# Mutating a nanobody against a PaaI family thioesterase

The starting design was a nanobody modelled against a PaaI family thioesterase from Sphingomonadaceae, which it met mainly through CDR2 and CDR3. Nothing was measured at the bench: all structures and effects on binding were computed.

Target sequence: MIRLPPYGEALGIEPIRDEHSRLVLKLPFGNHVSGRPGFLHGGAIAGLLEIAGIMSLYDQLGEDDRPQVKPITVTTDFMRNGFPKMTYAAGIITRSGRRMANVESFAWQDDESKPIAASRMNLLLVRK

Starting nanobody: QVQLQESGGGLVQPGGSLRLSCAASGSTISRFPMGWYRQDPGKGRELVALIKSLNSTEYAGSVKGRFTISRDNAKNTVYLEMSSLKPEDTAVYYCNATRYFRPAKVLEFWGQGTQVTVSS

Numbering runs sequentially along each chain, without an antibody scheme. In CDR2, binder residues 53 to 56 hydrogen-bonded to Gln60 at the end of a target helix, while Lys52 and Glu58 formed salt bridges with target Asp59 and Arg17, respectively. In CDR3, Thr98 and Tyr100 rested against target His20, and Pro103 lay on target Phe106 and Pro115. From CDR1, Arg31 hydrogen-bonded to the backbone of target Thr94.

Each trial mutated the best design so far, called the reference, and was compared with it.

## Trial 1

The first variant had tyrosine in place of Ser56, aspartate in place of Tyr100 and asparagine in place of Glu108. Ser56 had lain against target Gln60, Tyr100 had hydrogen-bonded to target Asp18 and His20, and Glu108 had grazed that histidine.

Together these mutations sharply lowered predicted affinity. The variant could not be placed reliably on the target. Crowding in CDR2 and loss of the Tyr100 ring were both plausible causes.

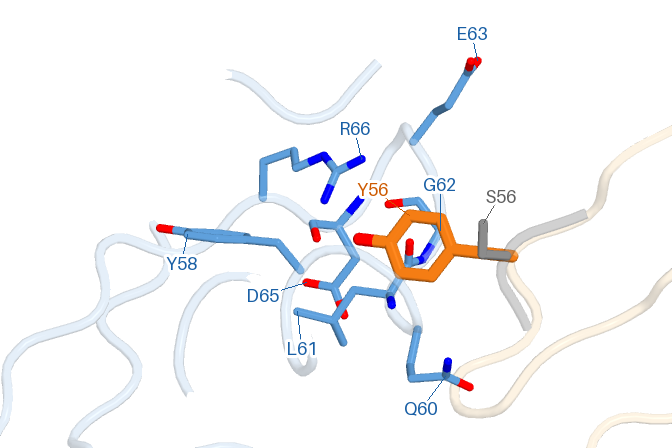
Tyrosine in place of Ser56, overlaid on the reference pose near target Gln60 and Gly62, with the old side chain gray, the new one orange and target residues blue. Each close-up shows one of several predicted models, with close polar atoms joined by dashes; some don't hold up in repeat predictions, and the text doesn't count them.

## Trial 2

Glycine was put in place of both Leu54 and Ala104. Leu54 had nestled against target Gln60, Leu61 and Ser96, and Ala104 against target Glu112 and Ser113.

The pair greatly weakened modelled binding, and no dependable complex emerged. Losing the leucine's nonpolar surface may have mattered, but the two effects could not be separated.

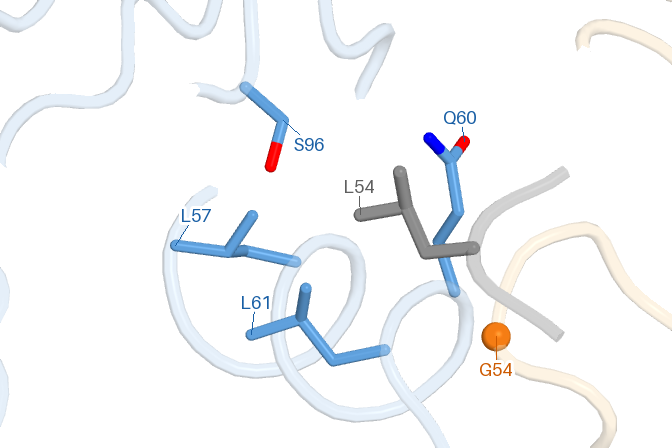
Glycine in place of Leu54, beside target Leu57, Gln60, Leu61 and Ser96.

## Trial 3

This trial combined phenylalanine in place of Leu50 with arginine in place of Tyr100. Leu50 had only brushed target Ser21, whereas Tyr100 had leaned on target His20 and Arg22.

Recognition of the target was predicted to deteriorate severely, and the binder's position became uncertain. Repulsion between the new arginine and target Arg22 was one possible reason, and the phenylalanine's bulk another.

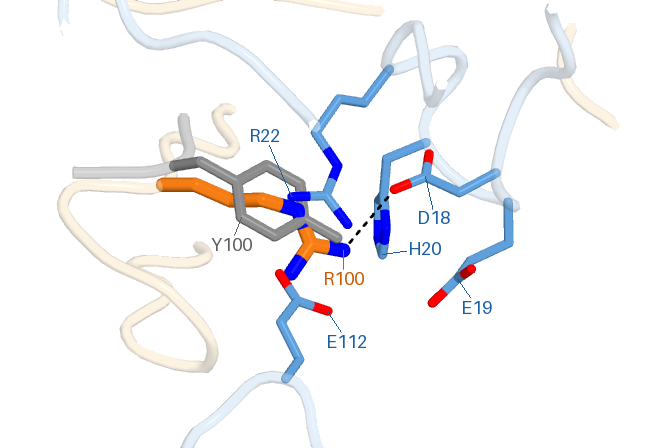
Arginine in place of Tyr100, near target Asp18, His20 and Arg22.

## Trial 4

Next came aspartate in place of Ser56 and glutamine in place of Tyr100. The serine had shared a backbone hydrogen bond with target Gln60, and the tyrosine had spanned target Asp18, His20 and Arg22.

With both installed, the nanobody was computed to be a far inferior binder, with no trustworthy pose. Glutamine can hydrogen-bond but lacks a flat ring, and aspartate brought negative charge toward target Asp59; either might have contributed.

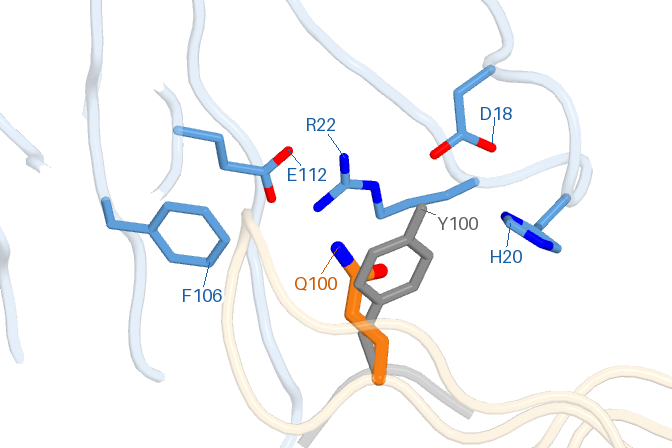
Glutamine in place of Tyr100, overlaid on the reference pose near target Asp18, His20 and Arg22.

## Trial 5

Phenylalanine in place of Leu50, the residue that skimmed target Ser21, was now tested alone.

In this variant, predicted recognition was much poorer than in the reference, and no reliable placement was found. This mutation could therefore have accounted for trial 3 by itself. The leucine's faint contact did not explain the loss, although a rigid ring may have displaced neighbouring binder residues.

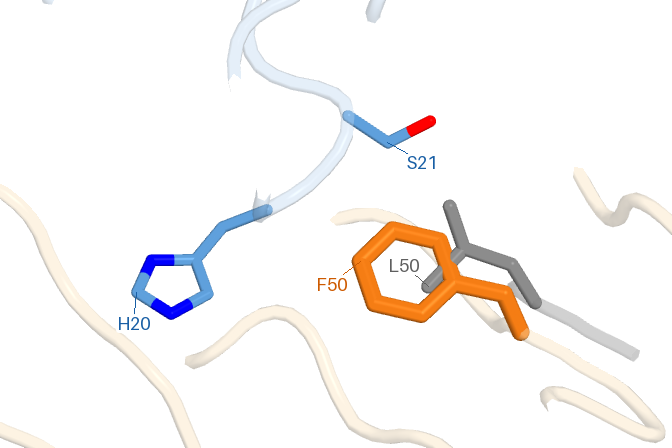
Phenylalanine in place of Leu50, near target His20 and Ser21.

## Trial 6

The sole mutation was threonine in place of Asn55, whose backbone had hydrogen-bonded to that of target Gln60.

The computed comparison gave the reference a large advantage, and the variant's contacts could not be assigned. Asparagine readily adopts turn conformations that β-branched threonine resists, so the loop may have lost its shape.

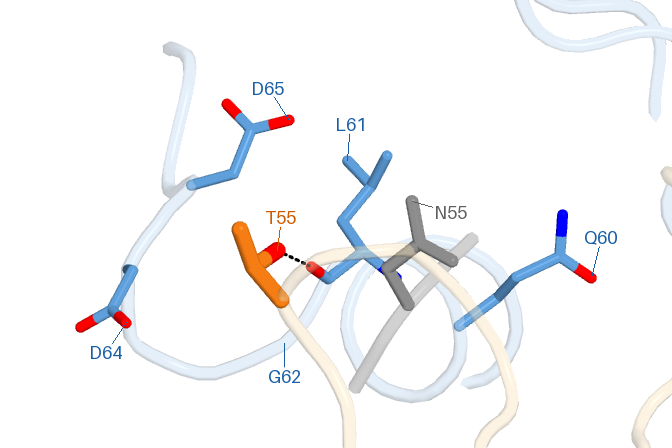
Threonine in place of Asn55, near target Gln60, Leu61 and Gly62.

## Trial 7

This variant carried arginine in place of Lys52 and valine in place of Thr98. Lys52 had paired with target Asp59 and touched target Gln60, close to the like charge of target Arg17. Thr98 had rested on target His20.

The two mutations raised predicted affinity, and the variant replaced the starting design as the reference. Arg52 kept the lysine's contacts and added hydrogen bonds to the backbone and side chain of target Ser21, while Val98 stayed on target His20. CDR3 shifted: Arg102 replaced Pro103 against target Phe106, and Glu108 replaced Tyr100 in packing against target His20. Arginine's broad guanidinium group, able to serve several partners at once, probably helped, but its contribution was not isolated from the valine's.

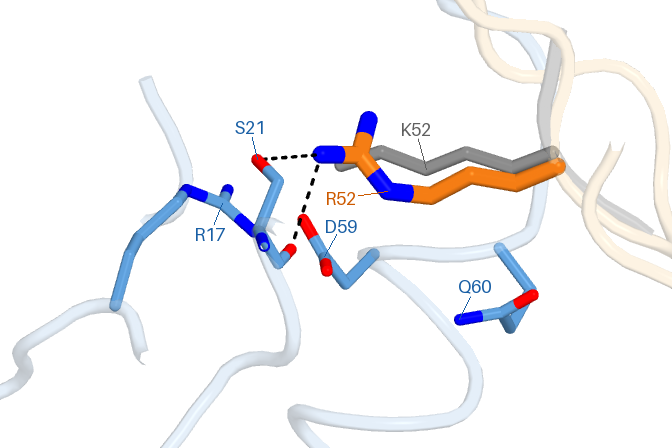
Arginine in place of Lys52, among target Arg17, Ser21, Asp59 and Gln60.

## Trial 8

Tyrosine in place of Ser56 returned as a single mutation. In the new reference, this serine had hydrogen-bonded to the backbones of target Asp59 and Gln60.

The tyrosine greatly weakened predicted binding and left no convincing pose. Where two backbones approached so closely, there was probably too little room for an aromatic ring.

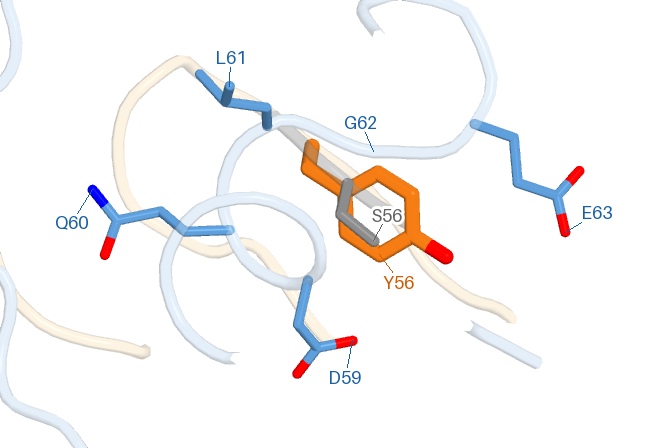
Tyrosine in place of Ser56, near target Asp59, Gln60 and Gly62.

## Trial 9

Glycine was put in place of each of Asn55, Ser56 and Ala104. The first two had bonded to the backbone of target Gln60, and Ala104 had touched target Glu112 and Ser113.

Recognition was predicted to improve, and all three glycines were carried forward. Gly55 and Gly56 kept the backbone bonds to target Gln60, although the serine's other contacts disappeared. Gly104 exchanged packing for a backbone hydrogen bond to target Glu112. Tyr100 settled back onto target His20, and Pro103 onto target Phe106. Glycine may have let the loops fit with less strain, though no single mutation could be credited.

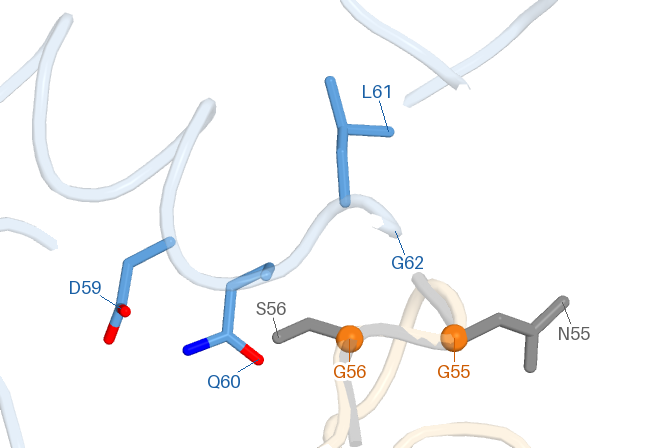
Glycine in place of Asn55 and Ser56, beside target Asp59, Gln60, Leu61 and Gly62.

## Trial 10

The mutations were tryptophan in place of Leu54 and asparagine in place of Gly56. Both old residues had bonded to the backbone of target Gln60, and the leucine had also contacted target Leu61 and Ser96.

With these installed, the nanobody was predicted to bind far worse, and its orientation was unresolved. The indole may have been too large for the leucine's niche, or asparagine may have crowded the turn.

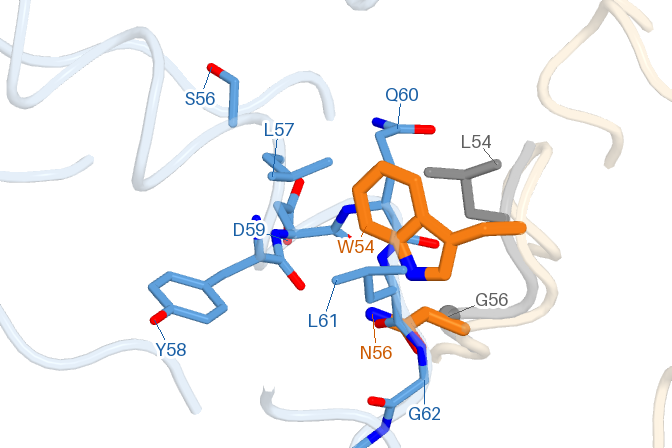
Tryptophan in place of Leu54 and asparagine in place of Gly56, overlaid on the reference pose near target Leu57, Gln60 and Leu61.

## Trial 11

Arginine in place of Gly55 was paired with glutamine in place of Gly56. Each glycine had held target Gln60 backbone to backbone.

Modelled recognition was far poorer than in the reference, with no dependable contacts to inspect. Long side chains presumably suited this close turn badly, though either mutation could have been responsible.

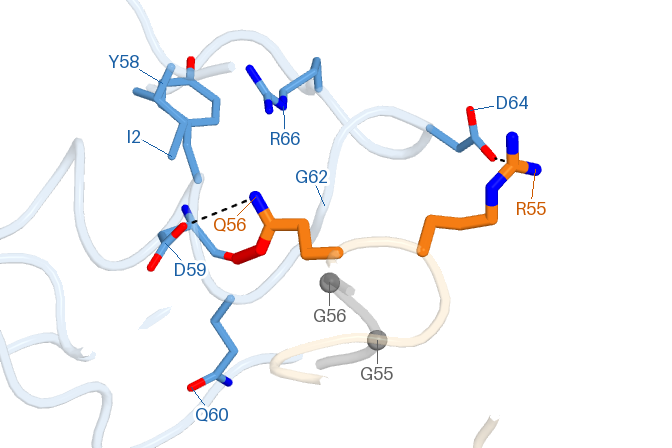
Arginine in place of Gly55 and glutamine in place of Gly56, near target Asp59, Gln60 and Asp64.

## Trial 12

Aspartate was tried in place of Glu108, which had made only glancing contact with target His20.

The predicted result was roughly a tie, so the reference kept its glutamate. Asp108 likewise grazed the histidine, while Tyr100 ceased to pack against it. Shortening a peripheral side chain without altering its charge apparently mattered little.

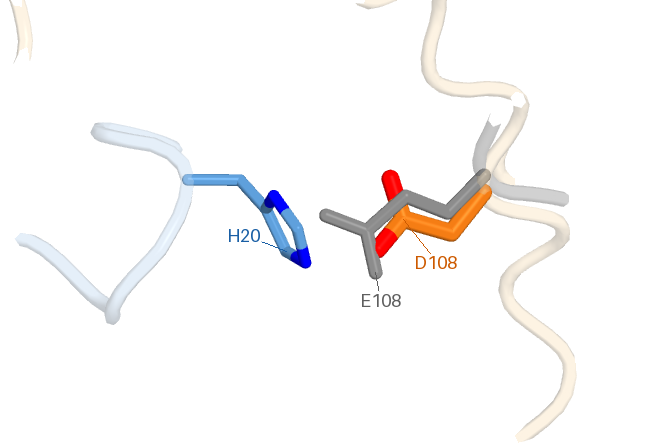
Aspartate in place of Glu108, near target His20.

## Trial 13

This variant had isoleucine in place of both Arg31 and Ser53, and glycine in place of Leu54. In the reference, Arg31 had just reached target Ser96, Ser53 had hydrogen-bonded to target Gln60, and Leu54 had sat against target Gln60, Leu61 and Ser96.

The combination lowered predicted affinity steeply. The backbone bonds to target Gln60 survived, but the serine's side-chain bond and the leucine's packing were gone, and Ile31 found no steady partner. Arg52 and Glu58 also lost hydrogen bonds to target Ser21. This suggested that backbone pairing needed support from side chains, without showing which loss cost most.

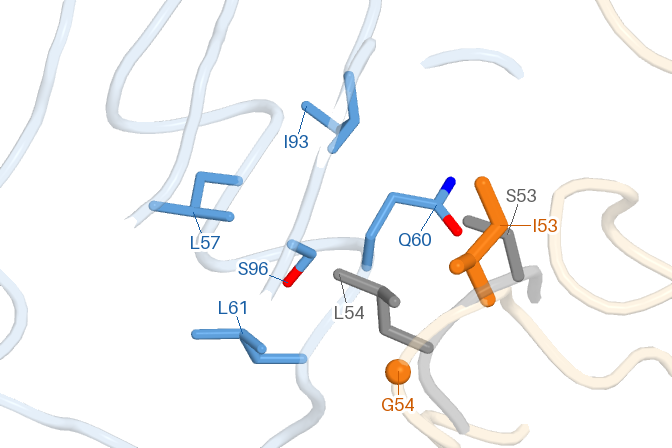
Isoleucine in place of Ser53 and glycine in place of Leu54, near target Gln60, Leu61 and Ser96.

## Trial 14

The only mutation was aspartate in place of Gly56, a backbone partner of target Gln60.

It weakened computed binding drastically, and the complex could not be modelled with confidence. A carboxylate near target Asp59 and Glu63 may have been repelled. Since neutral tyrosine had also fared badly here, limited room was the more general explanation.

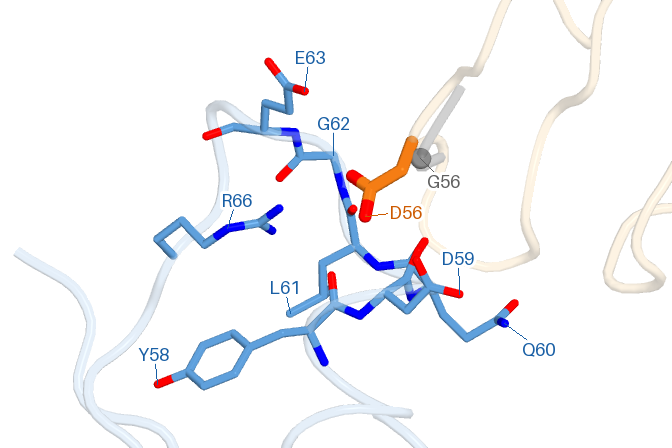
Aspartate in place of Gly56, overlaid on the reference pose near target Asp59, Gln60 and Glu63.

## Trial 15

In CDR1, glutamine was put in place of Pro33, which had scarcely touched target Gln60.

Recognition was predicted to improve, and the variant became the reference. Gln33 hydrogen-bonded to the backbone of target His20, while Leu54 lost its backbone bond to target Gln60 but kept its packing. The gain probably came from the flexible amide reaching a polar partner that proline's ring could not engage.

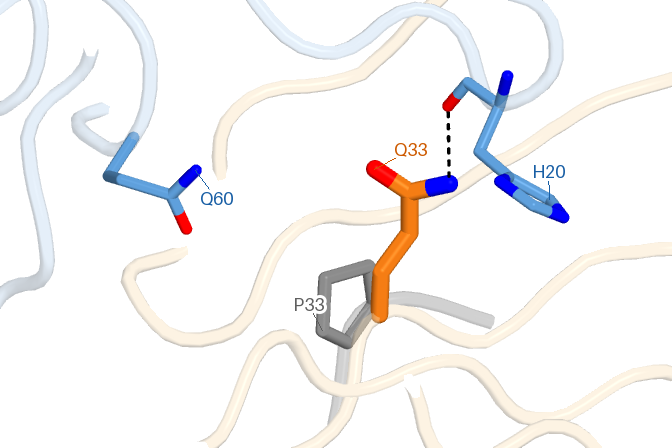
Glutamine in place of Pro33, with target His20 and Gln60.

## The final design and what the target favored

The best design came from trial 15 and was predicted to bind far better than the start, with a confidently modelled interface. Its new residues were Gln33, Arg52, Gly55, Gly56, Val98 and Gly104.

Final nanobody: QVQLQESGGGLVQPGGSLRLSCAASGSTISRFQMGWYRQDPGKGRELVALIRSLGGTEYAGSVKGRFTISRDNAKNTVYLEMSSLKPEDTAVYYCNAVRYFRPGKVLEFWGQGTQVTVSS

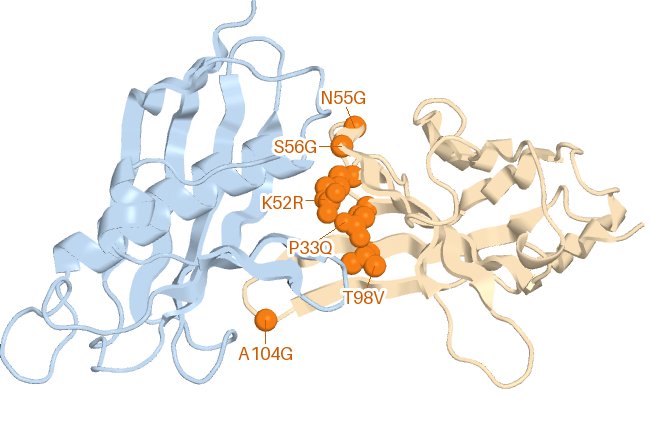
The whole final complex, with the target pale blue, the binder pale orange and side chains that differ from the start as orange spheres.

The predictions favored a compact CDR2 turn around target Gln60, with a small hydrogen-bonding serine at binder position 53, a medium-sized nonpolar leucine at 54, and glycines at 55 and 56. Arginine at 52 linked target Asp59 and Ser21.

Around target His20, they favored an amide at binder position 33, the only gain traced to one mutation, alongside a compact valine at 98 and a tyrosine at 100 that both packed and hydrogen-bonded. Binder Pro103 covered target Phe106 and Pro115, while Gly104 offered its backbone to target Glu112.

The clearest things to avoid, each predicted to be very costly alone, were phenylalanine at binder position 50, threonine at 55, and tyrosine or aspartate at 56. Replacing Leu54 or Tyr100 always accompanied large predicted losses too, but was tested only alongside other mutations, so the case for keeping them was less direct.